# Side-chain substitutions in a minibinder against a bacterial glycosyltransferase

A histidine followed by two glycines marks the binding site on the target, a bacterial glycosyltransferase. Its loop offers polar backbone groups, while other parts of the site present aliphatic and aromatic side chains. The starting design is a 70-residue minibinder with three helices.

Target sequence: LPQTQVLPEVDLVITHGGNNTVTESLFFGKPMVVLPIFWDQHDNARRIDETGFGIRLDTYSHGAEELRGAIAGLLDDGALADRLARVSRRLQAAPGTERAADLIERAAGG

Starting binder sequence: PSPRARRAAARGRRPLSPEDTPHLLKPLRGMMELGLPPAIMRAFIAEIEEQDPEAAAEFYRVLRRYLAAQ

All structures and binding outcomes here are computational predictions, untested by experiment. Each trial modifies the baseline, the best design up to that point, and is compared with it.

## 1. E19Y

For the E19Y variant, the predicted strength of binding shrinks sharply. Binder Glu19, in helix 2, has no stable target contact, and the tyrosine variant cannot be placed reliably, so the contacts leave the loss unexplained. The starting design remains the baseline.

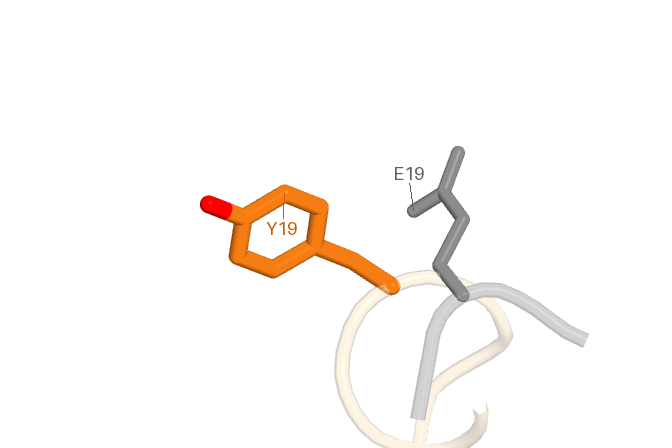
E19Y overlaid on the earlier pose, old side chain gray and new orange, with no target residue (blue in other close-ups) near enough to draw. Here and below, any dashes link polar atoms that lie close in one sampled model; the text follows the consensus of the predictions, so the two can differ.

## 2. E47N

The predicted effect of E47N on binding, judged against the baseline, is a reduction. Binder Glu47, in helix 3, hydrogen-bonds to target Thr15 and Thr21 and to the backbone of His16 and Gly18. The variant's placement is uncertain, but the shorter, neutral asparagine probably cannot span this network. Glu47 stays.

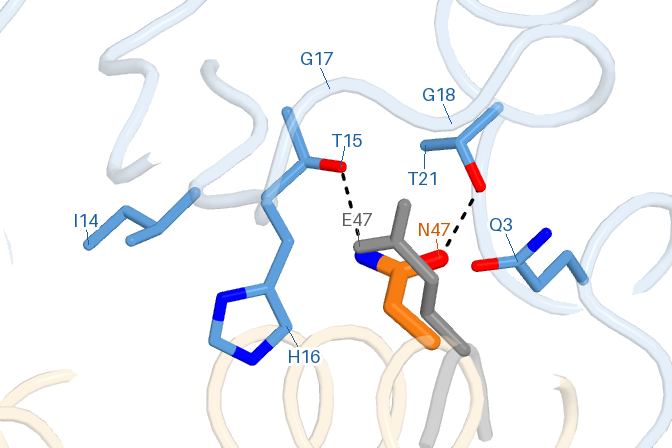
E47N with target Thr15, His16, Gly18 and Thr21.

## 3. L34D

The L34D variant is expected to bind less tightly than the baseline. Binder Leu34, in helix 2, rests against target Ala64, Leu67 and Arg68. Aspartate yields no dependable model of the complex, plausibly because burying a carboxylate there is costly even near an arginine. Leucine is retained.

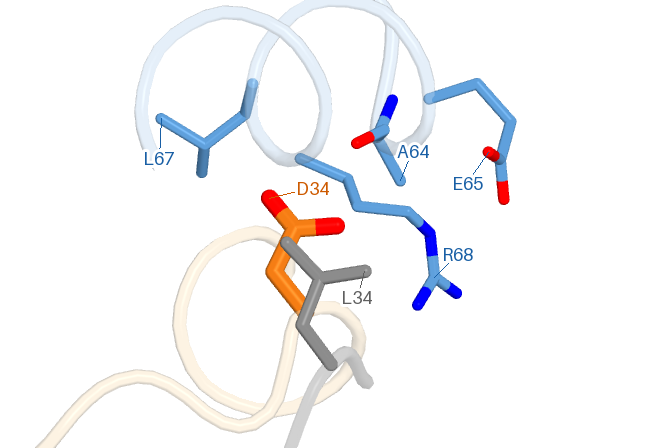
L34D overlaid on the earlier pose, with target Ala64, Glu65, Leu67 and Arg68.

## 4. R13K

In the R13K variant, predicted recognition of the target is about equal to the baseline's. Binder Arg13, in helix 1, forms a salt bridge with target Asp40, whereas lysine only grazes target Asn20. This bridge therefore appears dispensable. The baseline is unchanged.

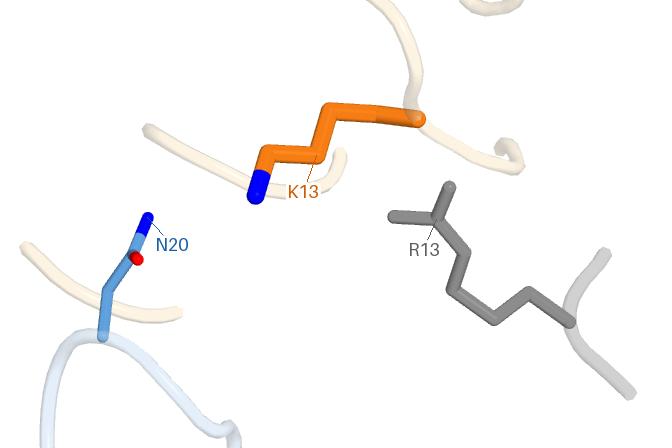
R13K near target Asn20, with the old binder overlaid on the new pose.

## 5. A43V

After A43V, the computed affinity for the target is higher. Binder Ala43, in helix 3, scarcely reaches target Val6, while valine settles against both Val6 and Leu7. Its extra methyl groups probably fill space beside this hydrophobic stretch of target helix. A43V enters the baseline.

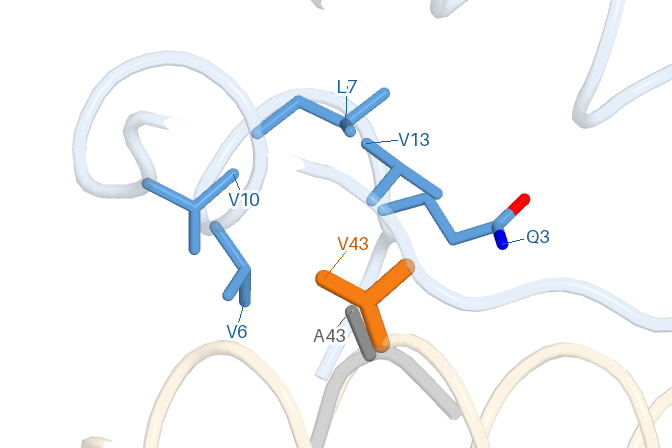
A43V with target Val6, Leu7, Val10 and Val13.

## 6. R13N

For the R13N variant, the modelled strength of binding persists at about the same level. The binder trades the salt bridge from Arg13 to target Asp40 for glancing contacts with target Phe38, Trp39, Asp40 and His42, again suggesting a tolerant position. The substitution is not adopted.

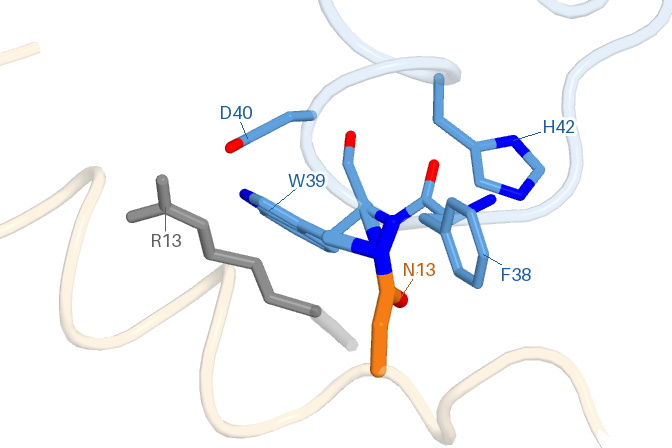
R13N with target Phe38, Trp39, Asp40 and His42.

## 7. G12V and E50K

The predicted effect of G12V with E50K is a large reduction in binding. Binder Gly12, in helix 1, lightly meets target Phe38, Trp39 and Asp40, and binder Glu50, in helix 3, brushes target Asn20. The variant has no reliable placement. Added bulk or charge reversal could be responsible, and neither substitution is kept.

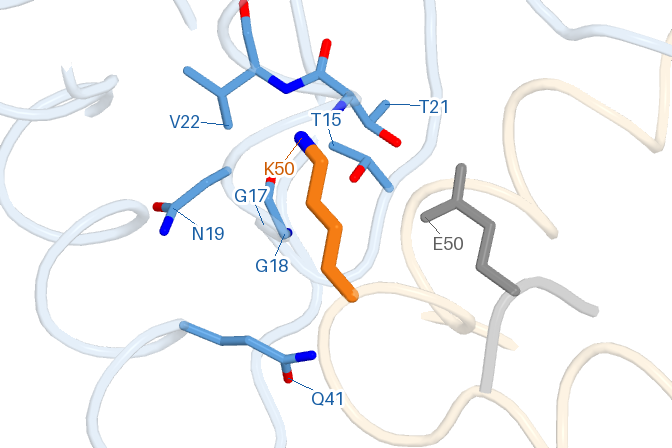
E50K overlaid on the earlier pose, with target Gly17, Gly18, Asn19 and Thr21.

## 8. P27N

The P27N variant is predicted to bind far more tightly than the baseline. Binder Pro27, in helix 2, only skims target Leu35, Thr59 and His62. Asparagine lies against Leu35 and hydrogen-bonds to the Thr59 backbone, which a proline side chain cannot do. Removing proline may also steady the helix.

Elsewhere, binder Glu50 gains contact with target Asn20, while target Tyr60 loses its contact with binder Leu24 and its backbone hydrogen bond with binder Lys26. P27N joins A43V in the baseline.

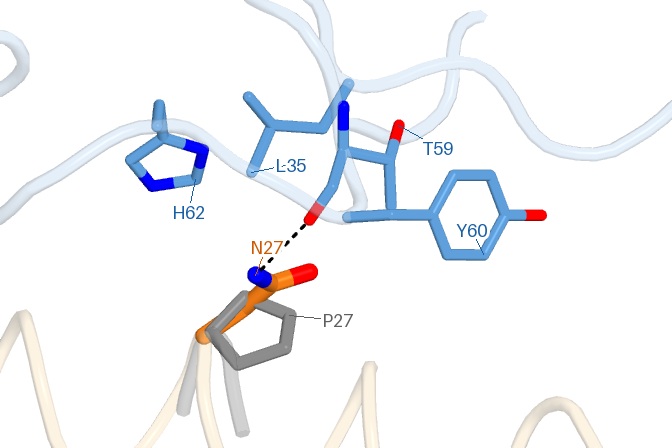
P27N with target Leu35, Thr59, Tyr60 and His62.

## 9. E19Y and Q51N

With E19Y and Q51N, predicted recognition of the target is much poorer than in the baseline. Binder Glu19 has no consistent partner, but binder Gln51 leans on target Phe38. Shortening it might weaken that contact, although the variant's arrangement is uncertain and the two effects cannot be separated. Both are dropped.

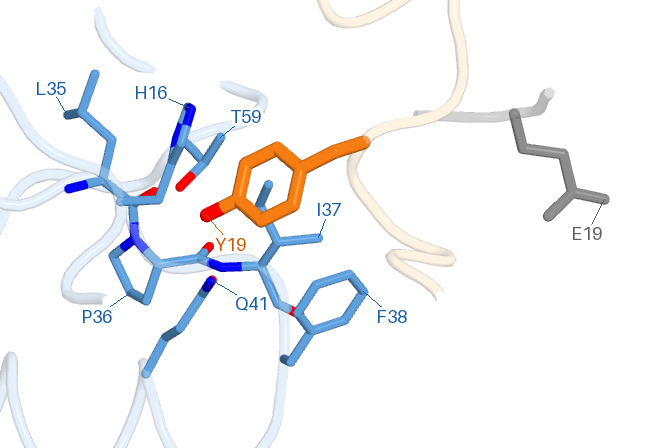
E19Y overlaid on the earlier pose, with target His16, Leu35, Ile37 and Phe38.

## 10. Q51I

After Q51I, the predicted affinity is about the same. Glutamine and isoleucine at this position in binder helix 3 both lie against target Phe38, suggesting that contact with the ring does not require an amide. The baseline keeps Gln51.

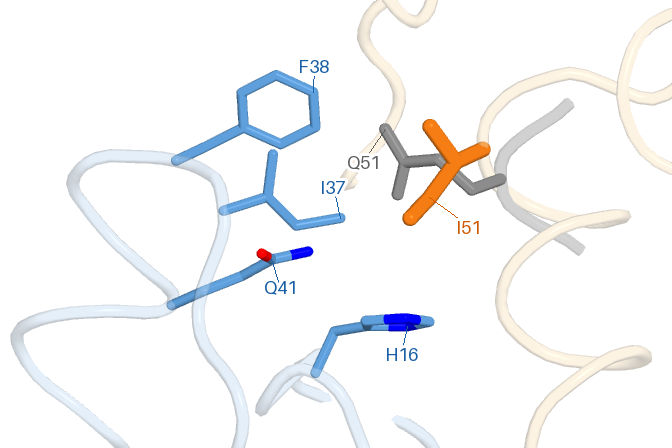
Q51I with target His16, Ile37, Phe38 and Gln41.

## 11. E19Y and G30L

For the variant carrying E19Y and G30L, the computed strength of binding shrinks greatly. Neither Glu19 nor Gly30, both in binder helix 2, engages the target steadily, and no trustworthy complex emerges afterward. The contacts offer no explanation, and the baseline stands.

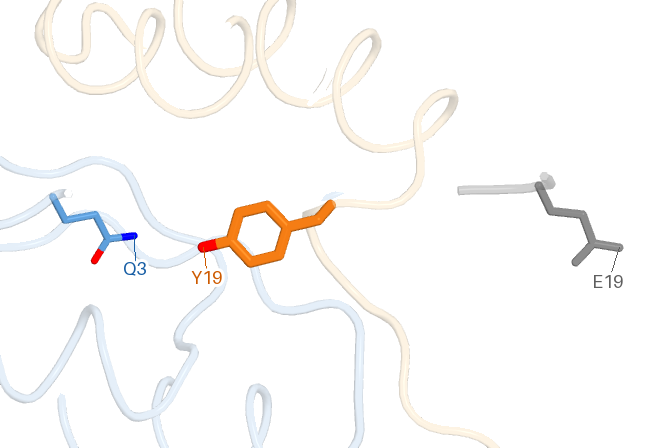
E19Y overlaid on the earlier pose, with target Gln3.

## 12. L24V and Q51N

The modelled effect of L24V with Q51N is a steep reduction in binding. Binder Leu24, in helix 2, contacts target His16 and Ile37, and binder Gln51 meets target Phe38. Both replacements are shorter and may fail to reach these loops, but the variant cannot be positioned with confidence and neither change is isolated. Neither is retained.

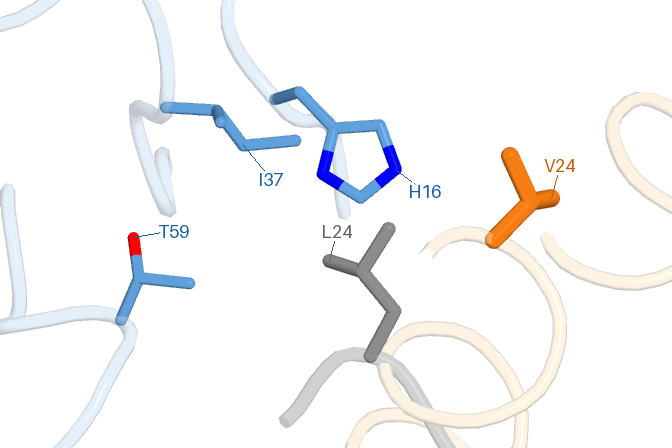
L24V overlaid on the earlier pose, with target His16, Ile37 and Thr59.

## 13. E33W and V43I

The variant combining E33W and V43I is expected to bind much less tightly than the baseline. Binder Glu33, in helix 2, just reaches target Ala64, while binder Val43 fits against target Val6 and Leu7. Either larger replacement could crowd the interface, though no reliable model shows this. Glu33 and Val43 stay.

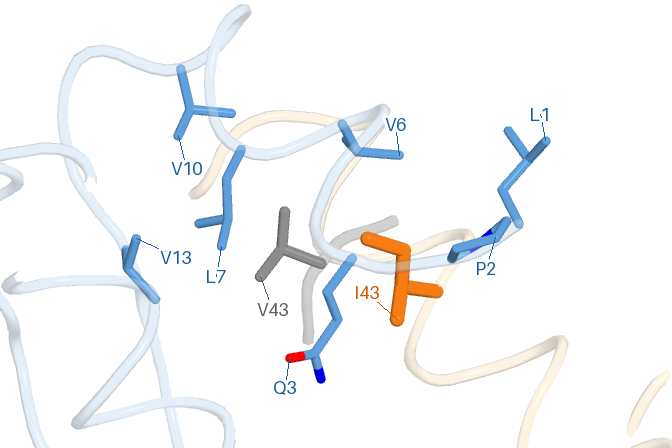
V43I overlaid on the earlier pose, with target Gln3, Val6, Leu7 and Val10.

## 14. K26M

In the K26M variant, computed recognition of the target is far poorer than in the baseline. Binder Lys26, in helix 2, makes only marginal contact with target Tyr60, and methionine finds no lasting partner. So small a contact change does not account for the loss. Lysine is kept.

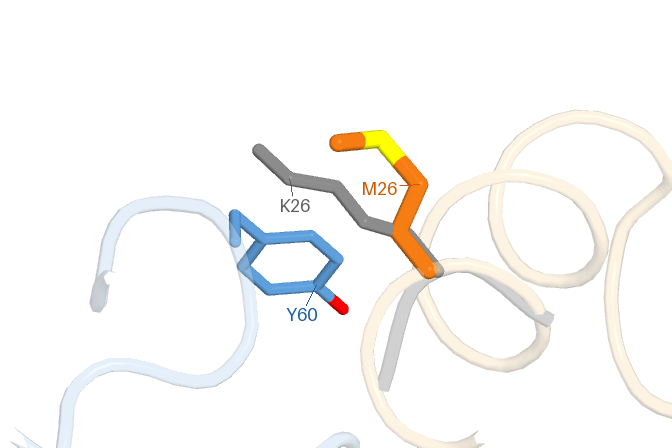
K26M with target Tyr60.

## 15. E19Y and P22R

After E19Y and P22R, the predicted affinity is higher. Neither original residue, both in binder helix 2, has a stable target contact. Binder Tyr19 now rests against target Tyr60, a pairing suited to aromatic rings, and binder Asp20 gains contact with target Ile37. Binder Arg22 remains unengaged.

Every earlier variant containing E19Y fares much worse than its baseline, so tyrosine appears to depend on context. Replacing Pro22 may help the helix present the ring, but neither substitution can be credited alone. Both enter the baseline.

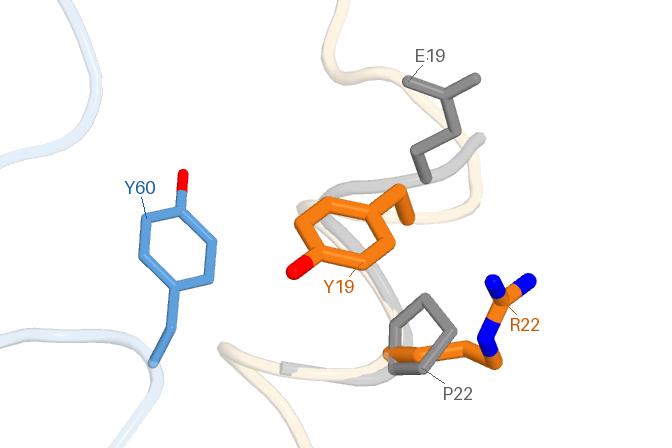
E19Y and P22R with target Tyr60.

## 16. E47Q

For the E47Q variant, the predicted strength of binding shrinks. Binder Gln47 keeps hydrogen bonds to target Thr15 and the His16 backbone and adds one to the Ile14 backbone, but loses those to Thr21 and Gly18. Since glutamine matches glutamate in length, this result and E47N together suggest that the site prefers a carboxylate. Glu47 is retained.

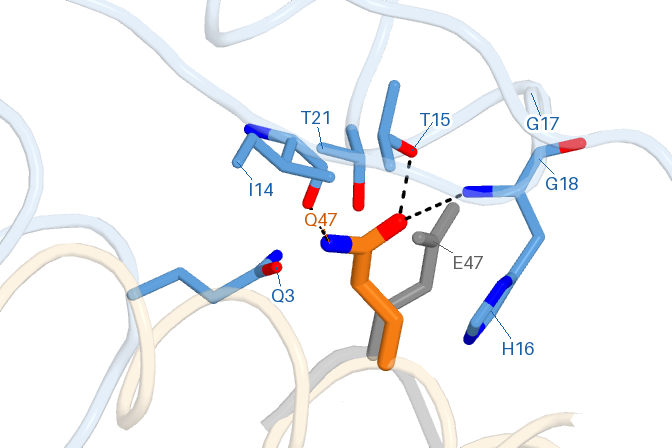
E47Q with target Ile14, Thr15, His16, Gly18 and Thr21.

## 17. L16A

The computed effect of L16A on binding is a large reduction. Leu16, in the binder loop after helix 1, sits against target Phe38, whereas alanine holds no steady contact. The binder shifts: its Tyr19 moves from target Tyr60 to Ile37, and its Asp20 loses both the Ile37 contact and a hydrogen bond to Tyr60. Leucine probably anchors this region, and it stays.

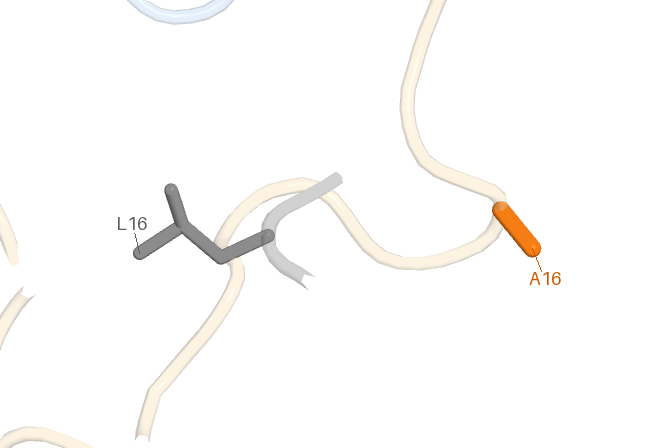
L16A with the old binder overlaid on the new pose and no target residue near enough to draw.

## 18. N27L

The N27L variant is predicted to bind far less tightly than the baseline. Binder Asn27 contacts target Leu35 and hydrogen-bonds to the Thr59 backbone, while the leucine variant has no convincing placement. Leucine, like proline, lacks a side-chain hydrogen-bonding group, which suggests that the amide matters here. Asn27 is kept.

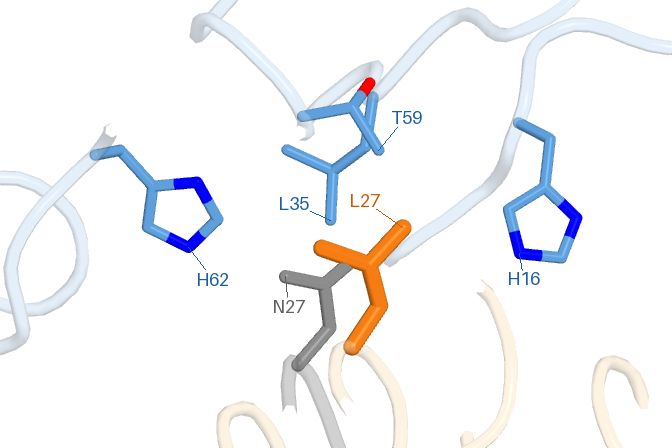
N27L overlaid on the earlier pose, with target His16, Leu35, Thr59 and His62.

## The final design and what the target favors

The best design comes from trial 15 and carries E19Y, P22R, P27N and A43V. Its interface is modelled with confidence, and it is predicted to bind far better than the starting design.

Final binder sequence: PSPRARRAAARGRRPLSPYDTRHLLKNLRGMMELGLPPAIMRVFIAEIEEQDPEAAAEFYRVLRRYLAAQ

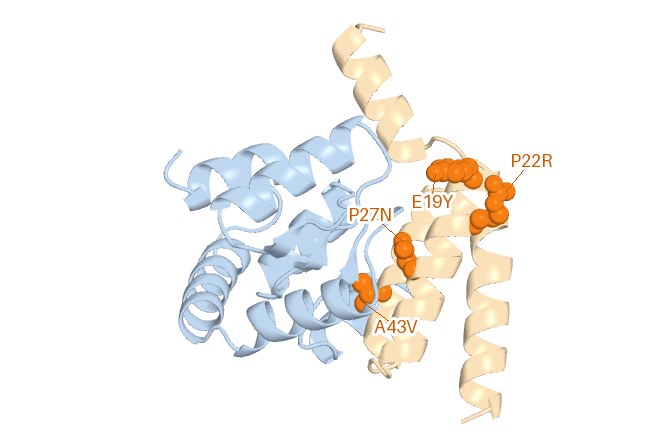
The final complex, with the target pale blue, the binder pale orange and side chains that differ from the start as orange spheres.

The predictions favor specific polar side chains facing the target backbone: glutamate at binder position 47 for the target's His16 loop and neighboring threonines, and asparagine at position 27 for target Thr59.

Around these they favor well-fitted hydrophobic groups: binder Leu16 on target Phe38, binder Leu34 on the target helix bearing Leu67, and binder Val43 on target Val6 and Leu7. Binder Met31, Leu36, Ile40 and Phe44 cover target Val10, Ile14 and Ile71, although no trial tests them. Binder Tyr19 against target Tyr60 is favored only in the design that also carries Arg22.

Binder position 13 tolerates lysine or asparagine, and position 51 accepts isoleucine. Within the binder, the predictions argue against replacing Glu47 with an amide, placing proline or leucine at position 27, trimming Leu16 to alanine, introducing aspartate at position 34, or exchanging Lys26 for methionine.